The site on this RING-type domain-containing protein from Dreissena polymorpha poses a mixed chemical problem. Leucines and valines offer greasy surfaces, while histidines, a glutamine and exposed backbone offer hydrogen bonds. A binder has to cover the first kind of surface without leaving the second short of polar partners.

The target sequence is: MKIQGTDEDSDQISQNCFHGDPITENQRLKSLLLCMRCKSKEANVLFLPCAHHRMCTECARGIEKCPVCQQTIQTSVQTFLT

The starting binder is an antibody Fv, with a heavy chain (HC) and a light chain (LC): VH: QVQLVQSGAEVKKPGSSVKVSCKASGGTSRAILLSWVRQAPGQGLEWMGWIVIIKNTANYAQKFQGRVIITADESSNTAYMELNSLKSEDTAVYYCAKIRLVRSFEPDGRLVPVLDIWGQGTMVTVSS VL: DIVLTQTPLSLPVSLGDQASISCRSSQSLLDYYGNLNLHWYLQKPGQSPKLLIYKASTRESGVPDRFSGSGSGTDFTLKISRVEAEDLGVYFCSQLNLGSPSTFGAGTKLELK

Co-folded model of the target and the binder:
């Protein structure tokens, strides 16, 4: 995650050691990288302070409460995944 | 590799103020999340607050609300912590630390904050 | 505020011993989605704290595999399988939340007998 000024903190997609079906779990993990609203663009907006990261810039425009947790968004920042 | 370099030690009288700087270098991103944590001699760690440098938007621990001002200068990638109305119990080492947000890959997509890189610390001594 | 209680506060060891440090949270650190938001730091004498383990069990890069973390909801453990001299110092557990108070345990001092 680059919002801290680095790429070194990026969570590389780790091995899928979950107890569910590996293909379904891999698809679920990949869907977290896409905007929850449009499901086509990269999720690249971090809402603070809740730290949810599920929206693209376009879909996040004008949002005042996090659609995941309903907490008020104090600020948001664009992130760059590497 | 990001490095955090803090300003030098300070000796202050009660009732005065101190402003500690923390410069982030070695990275290329302008959107750094920094926190401030202090440690009184022989004691544990105490969270003071955090800031988004590029937004100059700070959050404060309730204990310090009204006494601490956390600011940033985006152009120099530097954060500042100013503590006012100093008392002897404010004698401590003051650390800045970078907040890393880690993907959980759990259903909600919330990122988990951790303090991955710490500055060298700034000793602030408050004495008569 | 979430209170983190570490035990023991002092842990005298001989080099080569196993060591176990406990952190208990006053509230569950298991979020709705299964994340364990408990982290461990080591502060060696005269140094800044350094991230050791995050999310209860994930080792930070460069941390030897003799360190392991585990836990559930409120009870967390850091283990060192064979203590080396470089492991001496104070261990802190921590819970961090950007929207509410972040807290640290009081620390456990790992020291030679």
């Amino acid at each position: 995650m680059k919002i801290q000024g680095t790429d070194e903190d990026s969570d590389q997609i780790s091995q899928n050691c979950f107890h569910g079906d590996p293909i379904t779990e891999n698809q679920r993990l990949k869907s977290l990288l896409l905007c929850m609203r449009c499901k086509s663009k990269e999720a690249n907006v971090l809402f603070l302070p809740c730290a949810h990261h599920r929206m693209c810039t376009e879909c996040a425009r004008g949002i005042e409460k996090c659609p995941v947790c309903q907490q008020t968004i104090q600020t948001s920042v664009q992130t760059f995944l590497t | 590799q990001v490095q955090l370099v803090q300003s030098g030690a300070e000796v202050k009288k009660p009732g005065s103020s101190v402003k500690v700087s923390c410069k982030a270098s070695g990275g290329t991103s302008r959107a750094i999340l920094l926190s401030w944590v202090r440690q009184a001699p022989g004691q544990g760690l105490e969270w003071m607050g955090w800031i988004v440098i590029i937004k100059n938007t700070a959050n404060y621990a309730q204990k310090f609300q009204g006494r601490v001002i956390i600011t940033a200068d985006e152009s120099s990638n530097t954060a500042y912590m100013e503590l006012n109305s100093l008392k002897s119990e404010d004698t401590a080492v003051y650390y800045c630390a970078k907040i890393r947000l880690v993907r959980s890959f759990e259903p909600d997509g919330r990122l988990v904050p951790v303090l991955d890189i710490w500055g060298q610390g700034t000793m602030v001594t408050v004495s008569s | 505020d979430i209170v983190l209680t570490q035990t023991p506060l002092s842990l005298p060891v001989s080099l080569g011993d196993q060591a176990s440090i406990s952190c208990r949270s006053s509230q569950s650190l298991l979020d709705y989605y299964g994340n364990l938001n408990l982290h461990w730091y080591l502060q060696k004498p005269g140094q800044s704290p350094k991230l050791l383990i995050y999310k209860a069990s994930t080792r930070e890069s460069g941390v030897p595999d003799r360190f392991s973390g585990s836990g559930s909801g409120t009870d967390f453990t850091l283990k060192i399988s064979r203590v080396e001299a470089e492991d001496l110092g104070v261990y802190f557990c921590s819970q961090l939340n950007l929207g509410s108070p972040s807290t640290f345990g009081a620390g456990t001092k790992l020291e030679l007998k």

Numbering runs sequentially along each chain. Every structure and every effect on binding described here is computed rather than measured. Each round makes one substitution in the template, meaning the best design so far.

At the outset, HC Leu33, HC Trp50 and LC Leu98 lie against the target's Leu48–Pro49 patch, and HC Asn59 hydrogen-bonds to target Gln74. The long CDR-H3 loop runs alongside target Ala51, His52 and His53.

Is HC p.Thr57Ile deleterious to binding of the target? No, it is predicted to be neutral. In CDR-H2, Thr57 rests on target Thr75, and isoleucine keeps that contact while also reaching Gln74. Elsewhere, HC Phe105 picks up target Asn16. Trading a hydroxyl for more hydrocarbon seems to earn little beside these polar residues, and the template stays as it is.

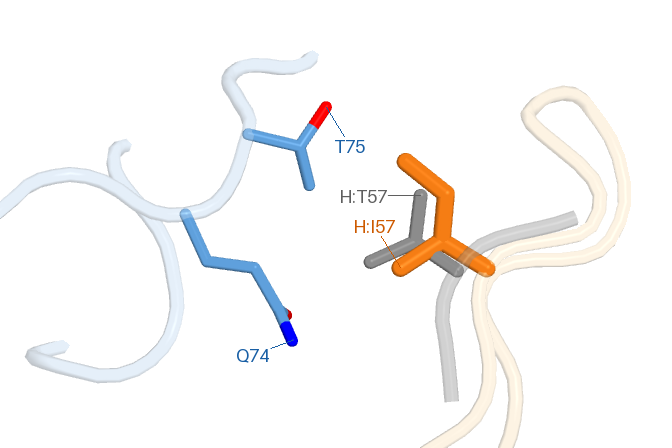
HC p.Thr57Ile beside target Gln74 and Thr75, with the old side chain in gray, the new one in orange and target residues in blue. In every panel, a dashed line is a polar contact in that particular model; the description keeps to bonds found in a majority of the models.

Imagine a binder that differs from the template only by HC p.Arg110Thr. How would its affinity compare? Its predicted affinity is lower. Arg110, in CDR-H3, lies against target Ala51 and His52. Threonine makes a hydrogen bond to His52 but gives up that packing, and a new contact between HC Arg103 and target Ile13 does not make up the difference. The short side chain probably covers too little of this loop, so arginine stays.

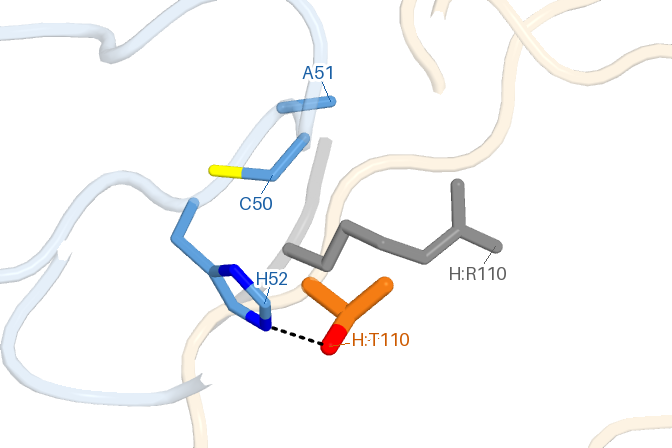
HC p.Arg110Thr with target Cys50, Ala51 and His52.

What does HC p.Thr57Asn do to affinity for the target? Nothing meaningful; predicted affinity holds steady. The binder shifts on the target, but asparagine sits on target Thr75 as threonine does. With polar and greasy replacements faring alike, this position looks tolerant. The template keeps threonine.

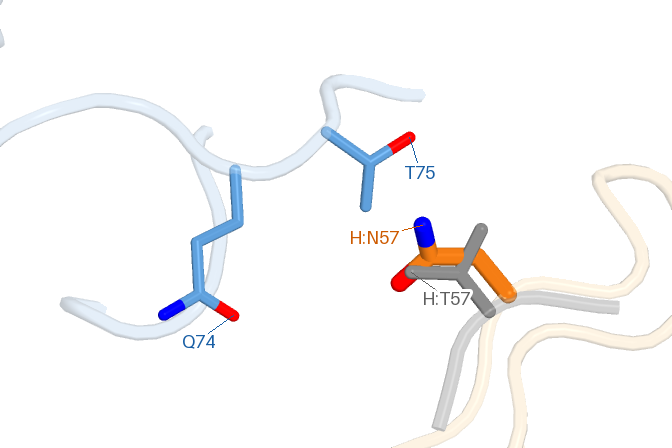
HC p.Thr57Asn with target Gln74 and Thr75.

Does HC p.Val52Phe improve binding? No, modelled binding gets worse. Val52, in CDR-H2, grazes target Leu48, Thr75 and Val77, whereas phenylalanine presses on Val77 alone. The binder moves, and new hydrogen bonds join HC Lys55 to the target Ser76 backbone and the HC Ala58 backbone to target Gln74. The ring may be too bulky to fit without displacing the binder, and it is not kept.

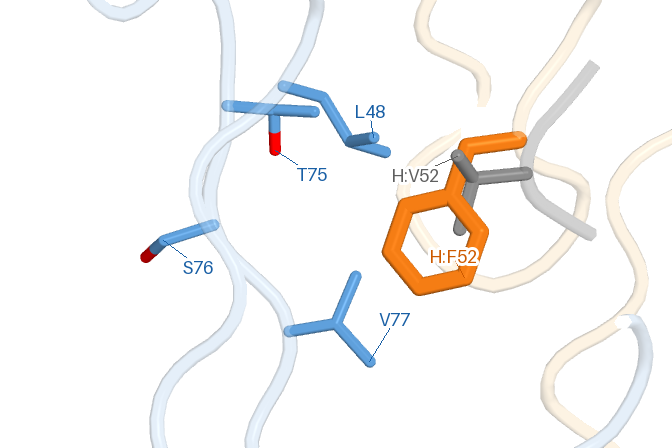
HC p.Val52Phe among target Leu48, Thr75, Ser76 and Val77.

Could you say whether HC p.Val102Phe is likely to hurt the interaction? No, the interaction is expected to stay much the same. Val102, in CDR-H3, has no lasting contact with the target, and phenylalanine only brushes target Gln12. HC Leu111 gains target Met1 and LC Tyr33 gains target Phe18. Meanwhile HC Leu101 leaves target Leu46, LC Leu98 leaves target Pro49, and the HC Phe105 backbone loses its hydrogen bond to target Arg28. Gains and losses may cancel, and the template is unchanged.

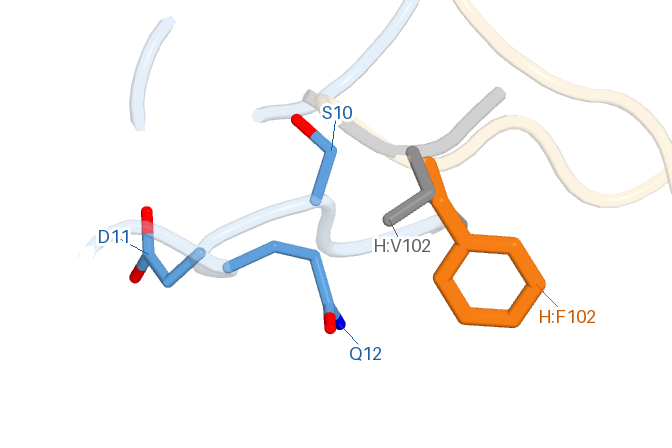
HC p.Val102Phe near target Ser10, Asp11 and Gln12.

True or false: HC p.Arg100His makes the binder weaker. False; its predicted binding barely shifts. Arg100, also in CDR-H3, holds no steady contact, and histidine just skims target Gln12. Neither side chain appears to contribute much to the interface, so arginine remains.

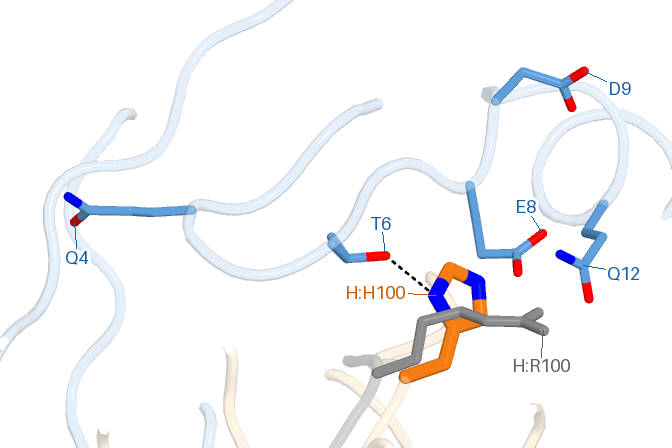
HC p.Arg100His near target Gln4, Thr6, Glu8, Asp9 and Gln12.

Is HC p.Glu106Thr deleterious to binding? No, it is predicted to be advantageous. Glu106, in CDR-H3, lightly touches target Arg28 and Leu32, and threonine keeps only the light touch on Leu32. The contacts do not explain the gain. One possibility is that a small, uncharged residue sits more comfortably beside leucine than a carboxylate that is not firmly paired with the arginine. Thr106 enters the template.

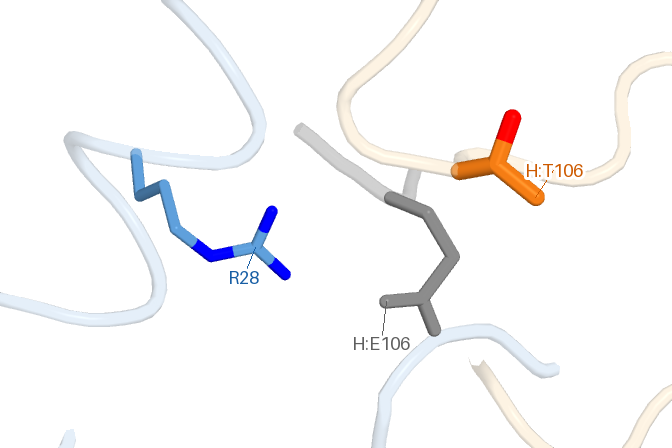
HC p.Glu106Thr with target Arg28.

Suppose this new template receives HC p.Ile54Thr. How would its affinity compare? The computed affinity is roughly unchanged. Both isoleucine and threonine at this CDR-H2 position make only glancing contact with target Val77, although the binder repositions. So slight a contact probably gives a greasy side chain little advantage. Ile54 is retained.

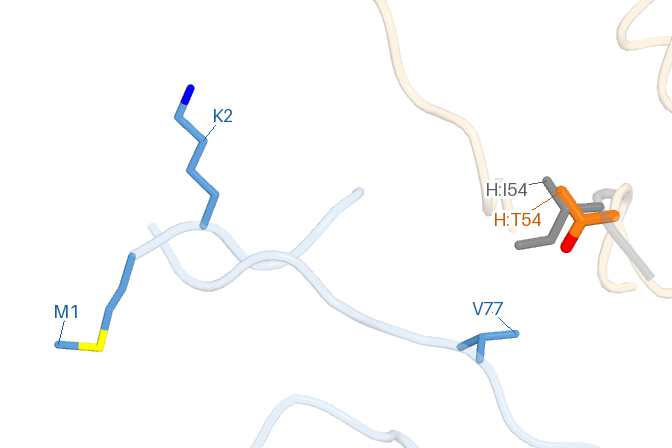
HC p.Ile54Thr near target Met1, Lys2 and Val77.

What does HC p.Leu111Ile do to affinity? It lowers the predicted affinity sharply. Leu111, in CDR-H3, lies on target His53 and forms a backbone-to-backbone hydrogen bond with target Ala51. Isoleucine keeps both and adds target Leu46 and Leu81 as the binder shifts, so lost contacts cannot account for the drop. Isoleucine branches closer to the backbone, which might strain the loop where it pairs with the target. Leucine stays.

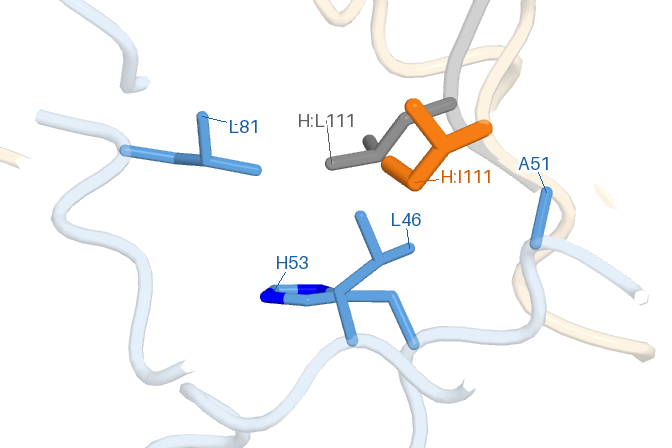
HC p.Leu111Ile among target Leu46, Ala51, His53 and Leu81.

Does HC p.Arg110Gln improve binding? No, it is roughly neutral in the prediction. In the current template, Arg110 hydrogen-bonds to the backbone of target Cys50 as well as packing against Ala51 and His52. Glutamine reproduces all of this despite a shift in the binder's placement. Set beside threonine, it suggests that reach and a hydrogen-bond donor matter more than positive charge. The template keeps arginine.

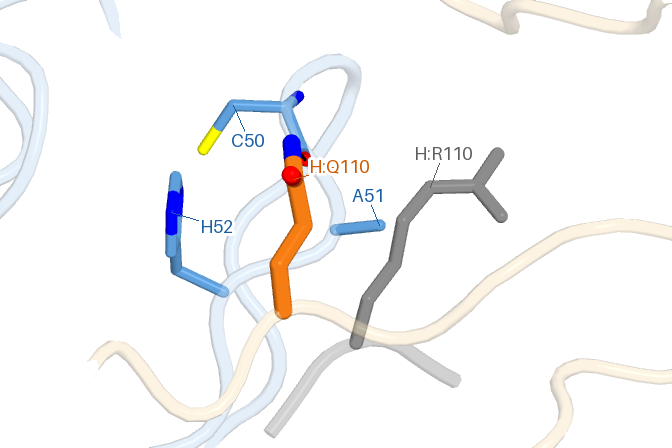
HC p.Arg110Gln with target Cys50, Ala51 and His52.

Would you expect LC p.Leu98Tyr to hurt the interaction? Yes, it is predicted to hurt. Leu98, in CDR-L3, now only grazes target Leu48 and Pro49, while tyrosine leans on both and on Ala51. The binder moves, HC Ala31 meets target Ile3 and pairs its backbone with that of Lys2, and HC Lys55 bonds to the target Ser76 backbone. The large ring may win its extra contacts by pushing the binder into a poorer position. It is not carried forward.

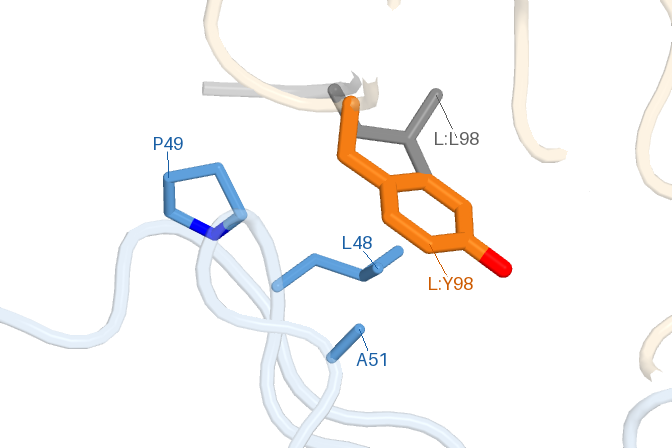
LC p.Leu98Tyr with target Leu48, Pro49 and Ala51.

True or false: HC p.Arg30Ser makes the binder weaker. False, it is predicted to bind more strongly. Neither arginine nor serine at this CDR-H1 position keeps a contact with the target, so the effect is presumably indirect. The binder settles differently, with HC Arg103 gaining target Leu81 and the HC Pro107 backbone losing a hydrogen bond to target Arg54. Removing a long, charged side chain may permit a better fit overall. Ser30 joins Thr106 in the template.

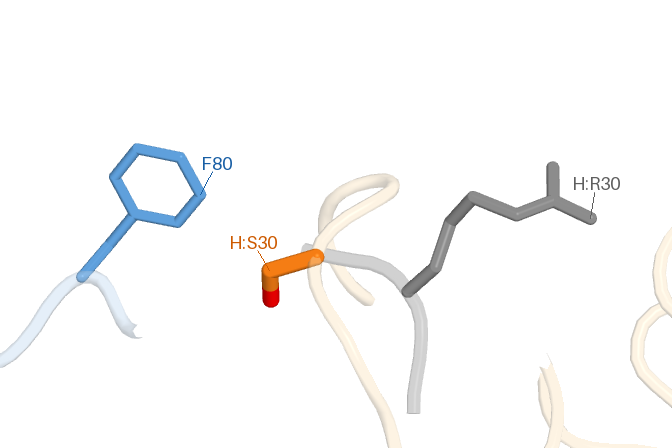
HC p.Arg30Ser near target Phe80, with the old binder laid onto the new pose.

Is HC p.Arg100Lys deleterious to binding? No, the predicted effect is neutral. Lysine preserves the charge and, like arginine, stays clear of the target. The binder shifts, parting HC Arg103 from target Leu81 and HC Phe105 from target Leu32 at no evident cost. As with histidine, this position seems permissive, and the template is unchanged.

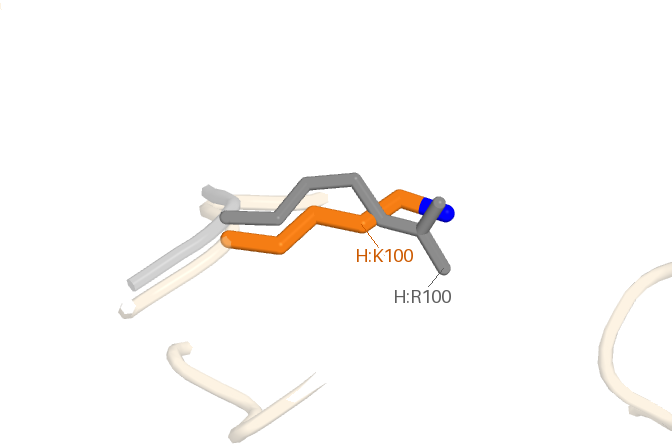
HC p.Arg100Lys, with no target residue close enough to be drawn.

Picture the template with only HC p.Ser29Leu added. How would its affinity compare? It is predicted to be lower. Neither residue at this CDR-H1 position has a steady contact, yet the binder moves: HC Arg103 leaves target Leu81, and the HC Pro107 backbone regains its bond to target Arg54. A bulky, greasy side chain may disturb the loop, though the contacts offer no direct explanation. Serine stays.

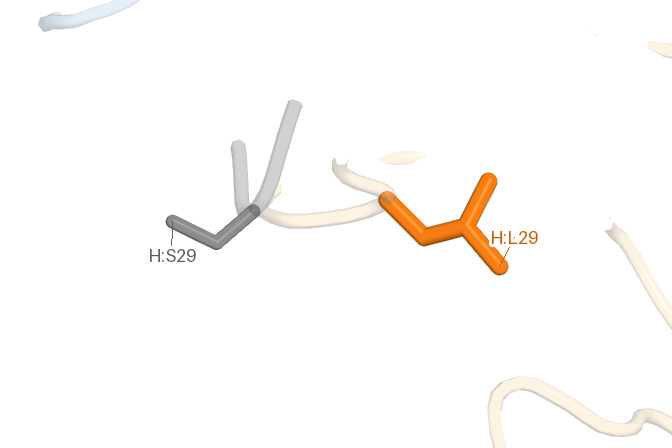
HC p.Ser29Leu, with the old binder laid onto the new pose and no target residue close enough to be drawn.

What does HC p.Arg110Leu do to affinity? It lowers the modelled affinity. Leucine still covers target Ala51 and His52, but its side chain cannot hydrogen-bond to the Cys50 backbone. As the binder shifts, HC Asp108 loses its bond to target His52 and HC Phe105 comes off target Leu29 and Leu32, while the bond from HC Pro107 to target Arg54 returns. Together with threonine and glutamine, this suggests that the position needs both length and a polar tip. Arginine is kept.

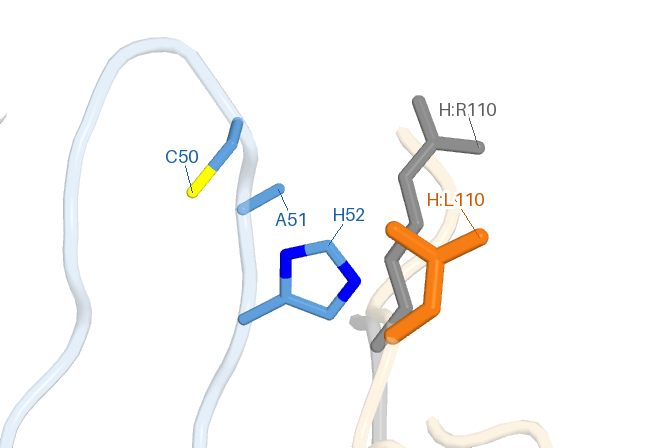
HC p.Arg110Leu with target Cys50, Ala51 and His52.

Does HC p.Phe105Tyr improve binding? No, it makes predicted binding worse. Phe105, in CDR-H3, nestles against Leu29 and Leu32 of a target helix, and tyrosine only skims them. The binder moves, breaking the hydrogen bonds from HC Asp108 to target His52 and from HC Arg110 to target Cys50, while HC Pro107 again bonds to target Arg54. The added hydroxyl is probably a poor match for a leucine surface, and phenylalanine stays.

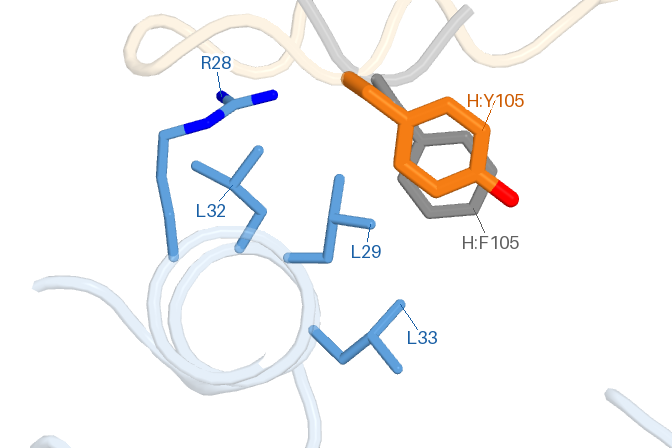
HC p.Phe105Tyr with target Arg28, Leu29, Leu32 and Leu33.

Could you say whether HC p.Val52Phe is likely to hurt, now that the template carries Ser30 and Thr106? Yes, it is again predicted to hurt. Valine's light contacts with target Leu48, Thr75 and Val77 give way to a ring resting on Val77. In the shifted complex, HC Lys55 loses target Val77 and HC Arg103 loses target Leu81, while HC Pro107 bonds to target Arg54. The same result in two backgrounds supports the idea that space here is limited. Valine stays.

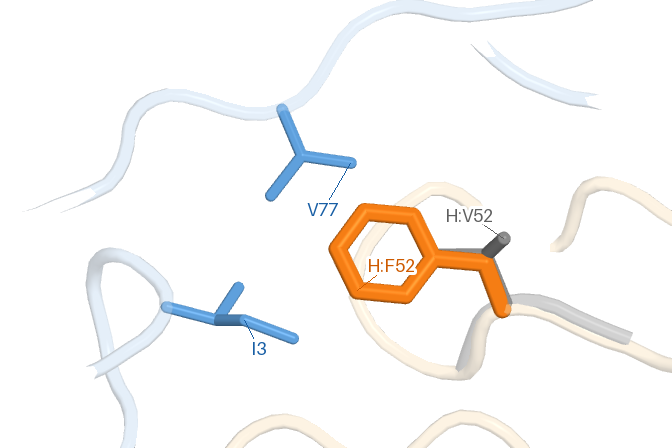
HC p.Val52Phe near target Ile3 and Val77, with the old binder laid onto the new pose.

The best design overall carries HC p.Glu106Thr and HC p.Arg30Ser. It is predicted to bind far better than the starting design, and its interface is modelled with confidence.

Its sequence is: VH: QVQLVQSGAEVKKPGSSVKVSCKASGGTSSAILLSWVRQAPGQGLEWMGWIVIIKNTANYAQKFQGRVIITADESSNTAYMELNSLKSEDTAVYYCAKIRLVRSFTPDGRLVPVLDIWGQGTMVTVSS VL: DIVLTQTPLSLPVSLGDQASISCRSSQSLLDYYGNLNLHWYLQKPGQSPKLLIYKASTRESGVPDRFSGSGSGTDFTLKISRVEAEDLGVYFCSQLNLGSPSTFGAGTKLELK

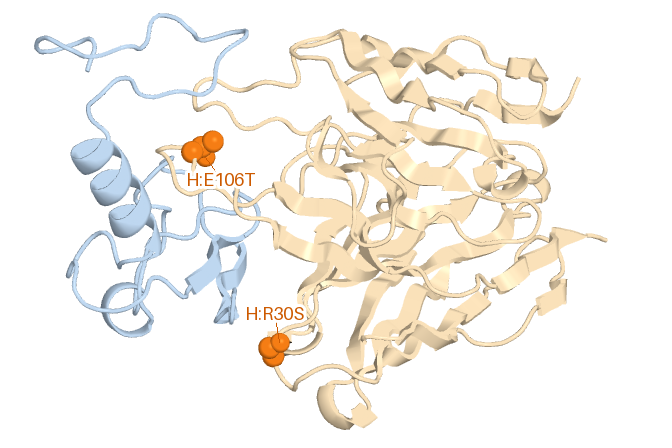
The whole final complex, with the target in pale blue, the binder in pale orange and the side chains that differ from the start as orange spheres.

The predictions favor a binder that lays CDR-H3 along the target's Cys50–His53 loop. The backbones of HC Gly109 and HC Leu111 pair with target His53 and Ala51, and HC Asp108 hydrogen-bonds to target His52. HC position 110 does best with a long polar side chain, arginine or glutamine, that can reach the target Cys50 backbone. HC position 111 strongly prefers leucine to isoleucine.

Around this polar core, the models favor hydrocarbon against the target's greasy patches. HC Phe105 covers target Leu29 and Leu32, HC Leu101 and Leu111 meet target Leu46, and HC Arg103 lies on target Leu33 and Leu81. HC Leu33, HC Trp50 and LC Leu98 cover target Leu48 and Pro49. CDR-H2 holds the target strand from Gln74 to Val77, with HC Ala58 and Asn59 hydrogen-bonding to Gln74. Of these positions, those never varied have only the modelled structure to support them.

At the margins, the predictions favor small, uncharged polar residues at HC 29, 30 and 106, and tolerate the changes tried at HC 54, 57, 100 and 102. They count against phenylalanine at HC 52, tyrosine at LC 98 or HC 105, leucine at HC 29, and a short or purely greasy side chain at HC 110, even where the substitution brings new contacts.